# Designing a minibinder against an exposed sheet of bacterial MIF

An exposed β-sheet poses a double chemical problem. The backbone along its edge needs hydrogen-bond partners in precise register, while its hydrophobic face must be covered without cutting nearby charges off from water. The site considered here, on a bacterial macrophage migration inhibitory factor (MIF), presented both demands to a 67-residue minibinder.

Target sequence: MSYLVFCTFDLKNATSQDYQNAYADLANIGLKKVVVNNSGAQVVIPTTAAMGAFNGSDASAVCTDIRSRVQATFAKRGFKSEIFVVTGGDWAWASGAT

Starting binder: MARFQRNIRWFLEQTPGNRDVVLQPIDSDEIKDELIRFAEELKAEAESGTLVVDGNILTLIFRRKPQ

A model of the two together, with the target as the first chain:
Amino acid sequence: MSYLVFCTFDLKNATSQDYQNAYADLANIGLKKVVVNNSGAQVVIPTTAAMGAFNGSDASAVCTDIRSRVQATFAKRGFKSEIFVVTGGDWAWASGAT
Amino acid sequence: MARFQRNIRWFLEQTPGNRDVVLQPIDSDEIKDELIRFAEELKAEAESGTLVVDGNILTLIFRRKPQ
């Protein structure tokens, strides 16, 4: 099942290059600054945030996985950060099938 | 903290069909009270919700009211 994940973050005492590196790492995970919606329009994500779609068994499992991956990559960079990961599933159509 | 709340509210507004939402803030103890307060606000607006605290990781799982 595909889940939409939104990550918003703040890097403490960070340079412009640190933010560029953060966005690059998030992009490698699959979290992008610009996404294309179902009608093909580009949606610009708020500053210090990124979003992407991920496959998983449920929203909590996806949220935990993406949060842990972001936390690990920022830790590898030596960033001191505040990270919020929000995951939404479309439970409305799932209520009829599972 | 106001920016994080605004960004999260933006995401929720862009995805009205997503009723099952999981929020996992990771932060220092310095703003933990504000994080819990925000999570309680979202839970109060929700149809149902569960908040779990494990160290510096808060997990709010909630079902949004239909639009």

All structures and outcomes were computed by structure prediction, and none was confirmed by experiment. Each trial was built on the best design so far and compared with it. Residues belong to the binder unless marked as the target's.

## 1. Phenylalanine 4 to isoleucine, phenylalanine 11 to aspartate

This variant was predicted to bind far worse and was dropped. In the starting binder's first helix, Phe4 lay against target Thr8, Phe9, Asp10, Glu82 and Phe84, while Phe11 covered target Leu4, Phe6, Met51 and Val86. The variant could not be placed reliably on the target. A carboxylate in so greasy a patch would probably be costly, although the loss of the ring at position 4 may also have mattered.

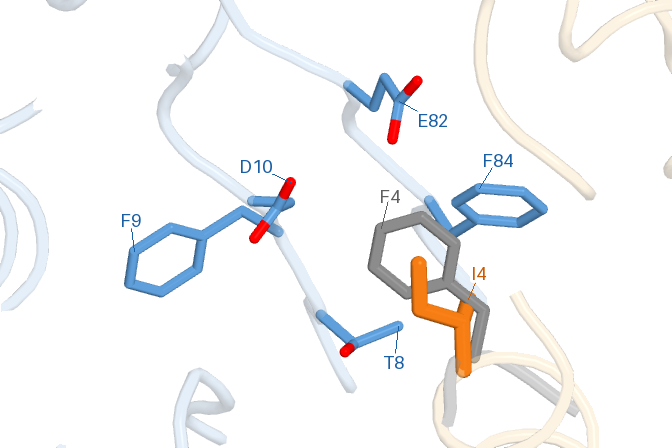
Phenylalanine 4 (gray) to isoleucine (orange), with the variant overlaid on the earlier pose and target Thr8, Phe9, Asp10, Glu82 and Phe84 in blue. The close-ups each come from a single predicted structure, whose polar contacts are dashed; only those that persist from model to model count as bonds in the text.

## 2. Isoleucine 57 to valine, arginine 63 to glutamate

These substitutions were expected to hurt, so the starting design stayed. Both lay in the third strand, where Ile57 only grazed target Arg67; Val57 made no lasting contact, nor did either residue at position 63. Elsewhere, Phe4, Asn7 and Asn18 lost packing against target Thr8, Pro46 and Gly88, respectively. The local contacts did not explain the decline.

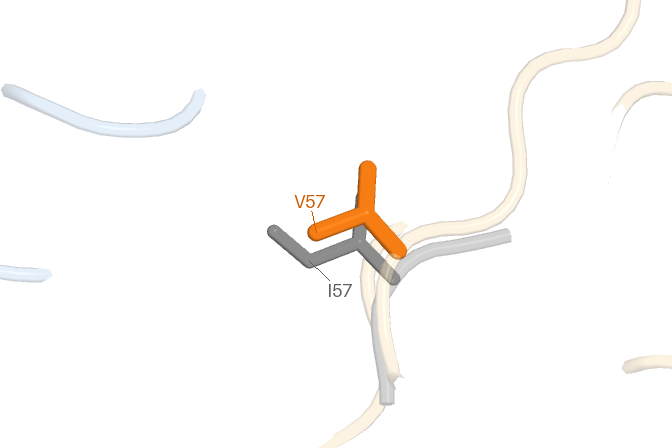
Isoleucine 57 to valine, with the old binder overlaid on the new pose and no target residue near enough to draw.

## 3. Phenylalanine 4 to tryptophan, isoleucine 26 to serine

Predicted to bind far better, this variant became the best design so far. Of its predecessor's partners, Trp4 retained only target Phe84. In the first strand, Ser26 gave up isoleucine's packing against target Arg67 and Gln71 but kept the backbone pairing with target Ile83, adding packing and a side-chain hydrogen bond to that residue's backbone.

A small hydroxyl may have secured the sheet edge, but neither substitution was tested alone. The gain came even though Arg3 lost its salt bridge to target Asp10.

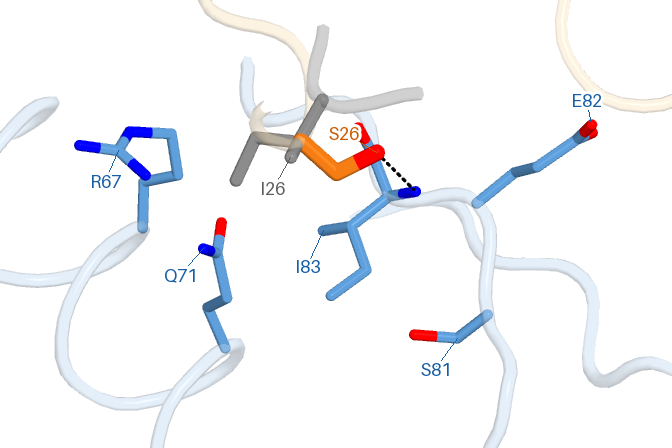
Isoleucine 26 to serine, with target Arg67, Gln71, Ser81, Glu82 and Ile83.

## 4. Isoleucine 31 to tyrosine

Tyrosine was expected to hurt and was not kept. From the second helix, both side chains touched target Glu82 and Phe84. Farther away, however, Thr15, Arg19 and Leu23 lost contact with target Trp93, Trp91 and Val86, respectively, suggesting that the larger ring shifted the binder.

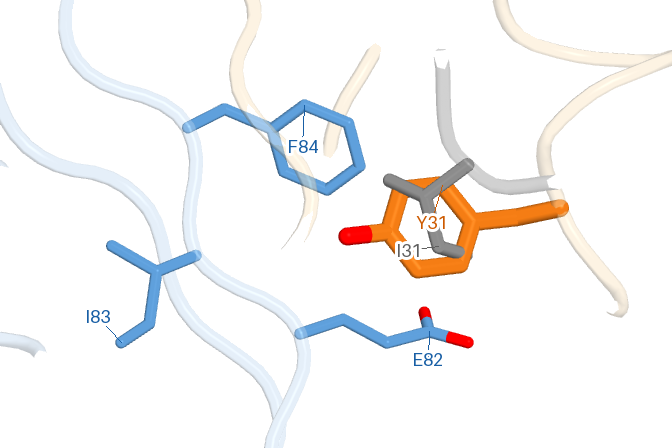
Isoleucine 31 to tyrosine, beside target Glu82, Ile83 and Phe84.

## 5. Aspartate 20 to threonine, leucine 35 to methionine

The resulting design was predicted to bind far worse and was discarded. Position 20, in the first strand, only brushed the region around target Thr87 and Gly88 before and after. In the second helix, Met35 met target Phe84 as leucine had. Arg19 lost contact with target Trp91, but such modest changes hardly accounted for so large a drop.

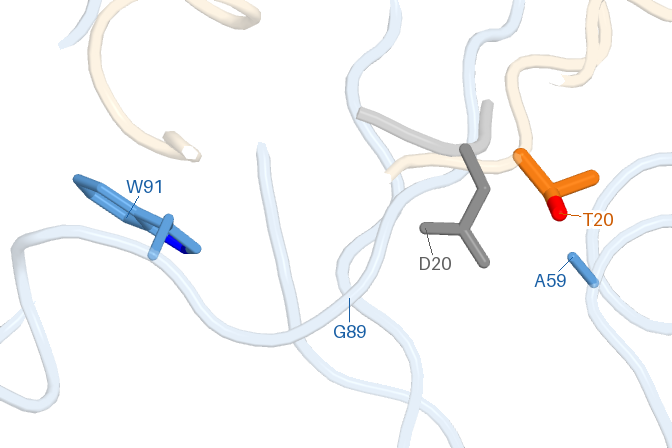
Aspartate 20 to threonine, with target Ala59, Gly89 and Trp91.

## 6. Isoleucine 8 to methionine, aspartate 20 to glutamate

This pair was expected to hurt and was set aside. In the first helix, Ile8 had touched target Thr8 and Val86, whereas Met8 touched target Thr8 and Phe84. Glu20 remained as peripheral as aspartate. Longer, more flexible side chains may have cost more to immobilize, though their separate effects were unknown.

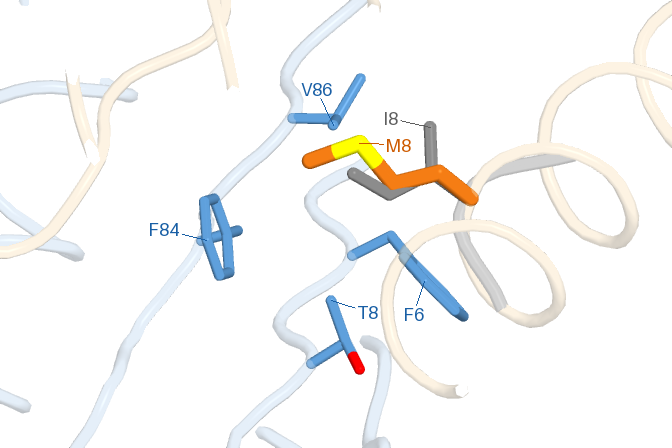
Isoleucine 8 to methionine, among target Phe6, Thr8, Phe84 and Val86.

## 7. Aspartate 27 to phenylalanine

The substitution was expected to help and was carried forward. From the loop after the first strand, Asp27 had formed a salt bridge with target Arg67 and a hydrogen bond with target Gln71; Phe27 merely skimmed target Glu82. Meanwhile, Ser26 took up a hydrogen bond to target Gln71, and Ile8 reached target Phe84. The benefit plausibly came from this rearrangement more than from the ring's own packing. An exposed salt bridge can be worth little, because water already satisfies both charges.

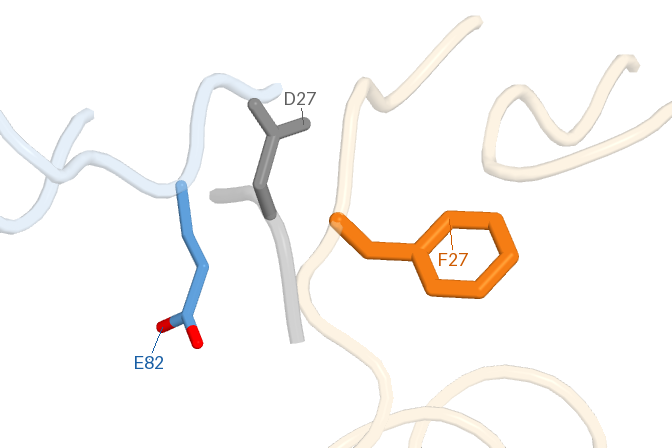
Aspartate 27 to phenylalanine near target Glu82, with the old binder overlaid on the new pose.

## 8. Phenylalanine 11 to leucine, valine 22 to leucine

With both leucines, the design was predicted to bind far worse, and neither was kept. Leu11 still met target Phe6, Met51 and Val86 but no longer reached target Leu4. In the first strand, Leu22 preserved the backbone bond to target Thr87 and contact with target Cys63, yet lost target Ala59 and Ser60. Both positions stayed hydrophobic, so shape probably mattered at one or both.

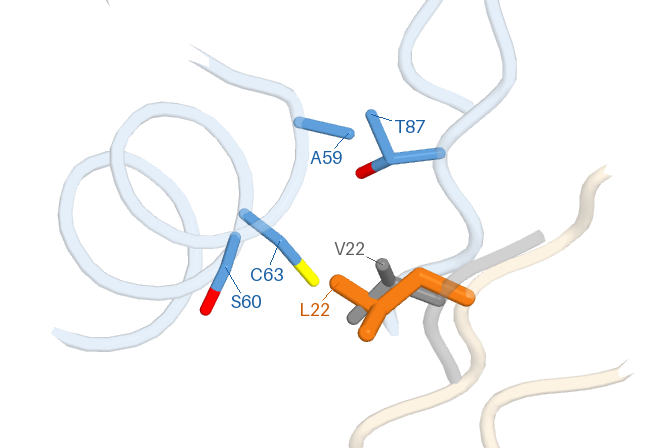
Valine 22 to leucine, with target Ala59, Ser60, Cys63 and Thr87.

## 9. Asparagine 18 to isoleucine, proline 25 to alanine

Together these were expected to help, giving a new best design so far. Loop residue 18 still rested on target Gly88, and strand residue 25 on target Phe84. Ile8 regained target Thr8, and Gln24 added packing against target Arg67. Alanine may have suited a paired strand better than the constrained proline, or isoleucine may have been easier to bury than an amide; the trial could not distinguish these explanations.

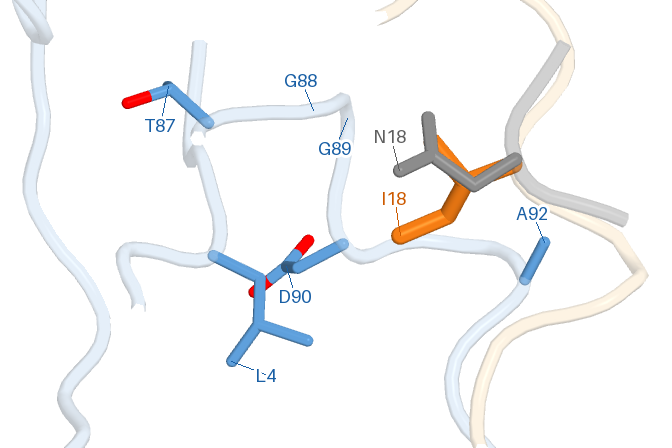
Asparagine 18 to isoleucine, with target Leu4, Thr87, Gly88, Gly89, Asp90 and Ala92.

## 10. Glutamine 14 to tryptophan, glutamine 24 to phenylalanine

This variant was predicted to bind worse and was dropped. At the end of the first helix, position 14 exchanged target Trp93 for target Val43 and Met51. Phe24 kept the backbone pairing with target Val85 and lay against target Cys63 and Arg67, but could not supply glutamine's hydrogen bonds to target Thr64 and Arg67. Those lost bonds, or crowding by tryptophan, may have been responsible.

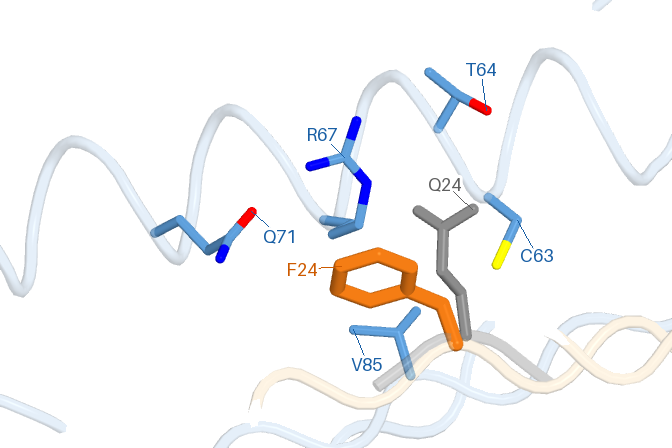
Glutamine 24 to phenylalanine, with target Cys63, Thr64, Arg67, Gln71 and Val85.

## 11. Asparagine 7 to threonine, leucine 23 to phenylalanine

Little change in binding was predicted, and the pair was not adopted. In the first helix, Thr7 kept packing against target Phe6 and Thr8 but lacked asparagine's hydrogen bonds to target Thr8 and the backbone of target Thr47. In the first strand, Phe23 reached target Phe84, whereas leucine had made only glancing contacts. This packing and a restored salt bridge between Arg3 and target Asp10 may have offset the losses.

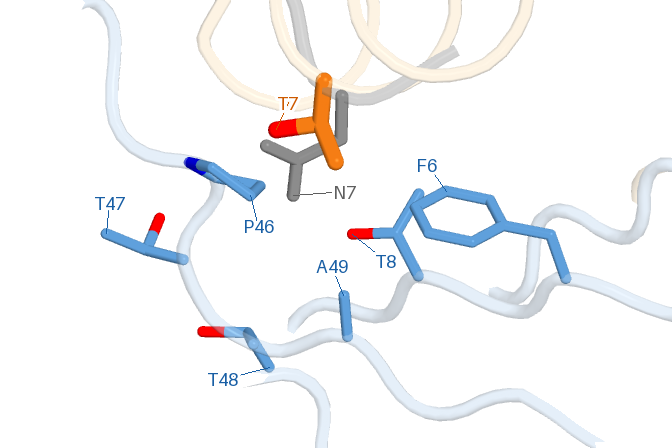
Asparagine 7 to threonine, with target Phe6, Thr8 and Pro46 through Ala49.

## 12. Glutamine 14 to arginine, leucine 23 to phenylalanine

These substitutions were expected to make little difference and were left out. Arg14 only grazed target Trp93, on which glutamine had rested, while Phe23 settled against target Phe84 and Val86. A gain may have cancelled a loss, or both changes may have mattered little.

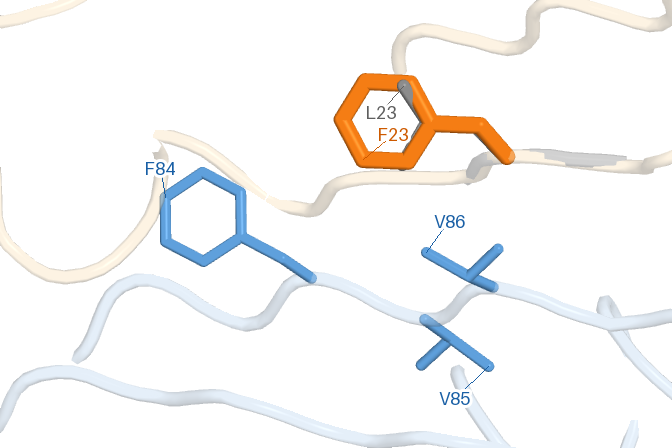
Leucine 23 to phenylalanine, alongside target Phe84, Val85 and Val86.

## 13. Glutamate 30 to tyrosine, isoleucine 31 to leucine

Predicted binding was about the same, so the best design so far stood. In the second helix, Glu30 had formed a salt bridge with target Lys12 while sitting near the like charge of target Glu82. Tyr30 instead touched and hydrogen-bonded to that glutamate, perhaps an even trade. Leu31 preserved isoleucine's contacts with target Glu82 and Phe84.

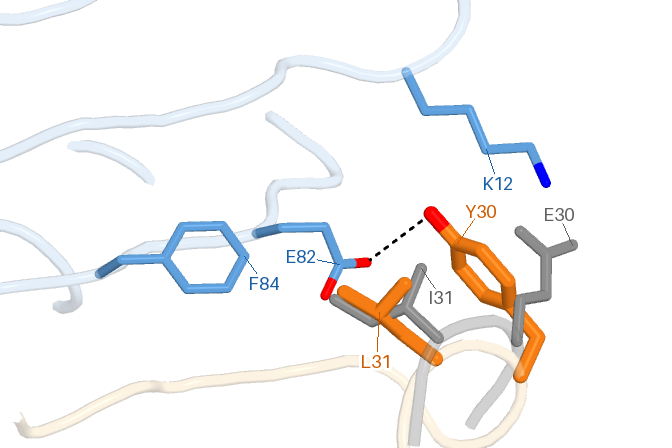
Isoleucine 31 to leucine and glutamate 30 to tyrosine, with target Lys12, Glu82 and Phe84.

## 14. Phenylalanine 27 to glutamine, glutamate 30 to histidine

The pair was expected neither to help nor to hurt appreciably, and was not retained. Gln27 packed against and hydrogen-bonded to target Glu82, while His30 lost the bridge to target Lys12 and found no stable partner. A new salt bridge from Lys32 to target Glu82 suggested that this polar rim could be satisfied in several ways.

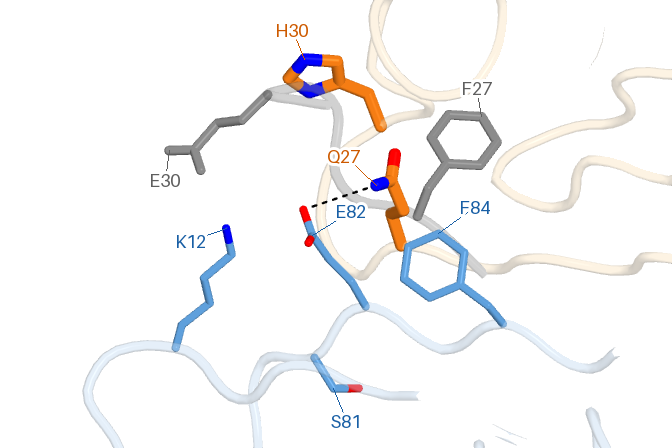
Phenylalanine 27 to glutamine and glutamate 30 to histidine, with target Lys12, Ser81, Glu82 and Phe84.

## 15. Glutamine 24 to histidine

This variant was predicted to bind about equally well, and glutamine stayed. His24 kept the backbone bond to target Val85 and packed against target Cys63, Thr64 and Arg67, without glutamine's side-chain hydrogen bonds. Those bonds therefore seemed replaceable, making their loss alone an unlikely explanation for trial 10.

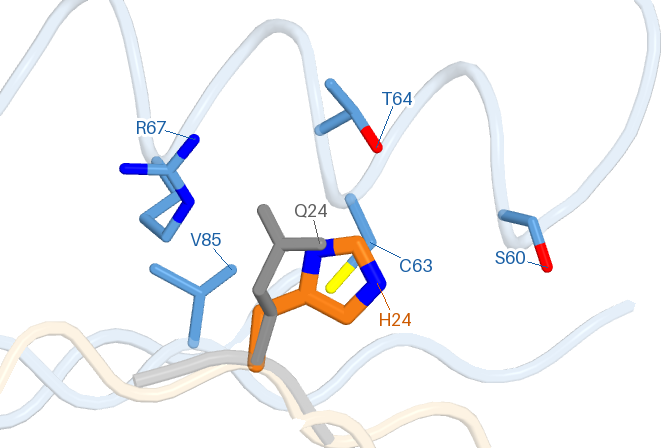
Glutamine 24 to histidine, with target Ser60, Cys63, Thr64, Arg67 and Val85.

## 16. Alanine 25 to tyrosine, glutamate 30 to histidine

This combination was expected to hurt greatly and was rejected. Tyr25 contacted target Phe84 as alanine had, while His30 gave up the salt bridge to target Lys12. Because His30 had been tolerated in trial 14, tyrosine's bulk was the likelier cause, although Gln27 could have masked a cost in that earlier pairing.

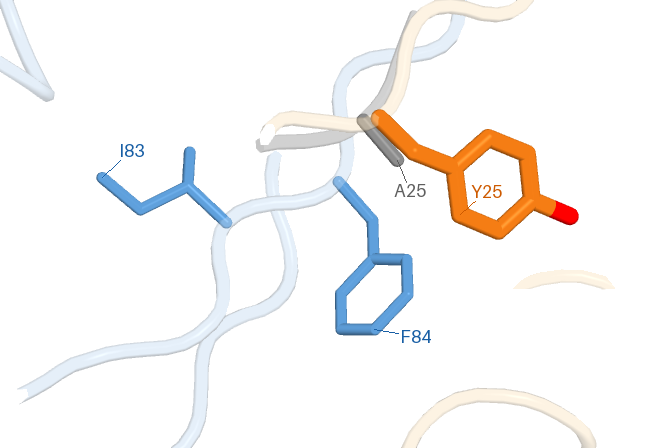
Alanine 25 to tyrosine, beside target Ile83 and Phe84.

## What this target wants from a binder

The best design overall came from trial 9 and was predicted to bind far better than the start. It carried Trp4, Ile18, Ala25, Ser26 and Phe27.

Final binder: MARWQRNIRWFLEQTPGIRDVVLQASFSDEIKDELIRFAEELKAEAESGTLVVDGNILTLIFRRKPQ

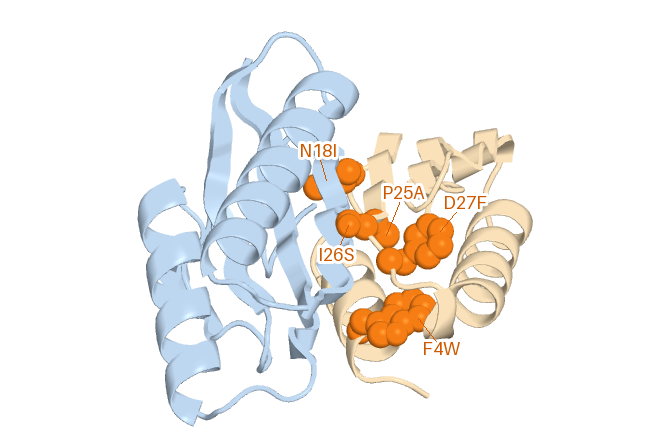
The final complex, with the target pale blue, the binder pale orange and side chains that differ from the start as orange spheres.

The predictions favored a strand paired along the target's sheet edge, with binder positions 22, 24 and 26 bonded to the backbones of target Thr87, Val85 and Ile83. The preferred strand had compact valine at 22, glutamine or histidine at 24, alanine at 25 and a small hydroxyl at 26.

They also favored hydrophobic cover for the sheet's face: aromatic Trp10 and Phe11 around target Phe6 and Met51, and Trp4 with aliphatic Ile8, Ile31 and Leu35 around target Phe84. The polar rim near target Lys12 and Glu82 accepted varied partners, and position 27 fared better uncharged than as aspartate.

The predictions argued against tyrosine at 31 and, less certainly because the substitutions came in pairs, against removing the ring at 11, enlarging 22 or placing a bulky ring at 25. Variants replacing Asp20 also fared poorly, alongside methionine at 8 or 35. Overall, the models favored backbone pairing and well-fitted hydrophobic side chains over any particular salt bridge.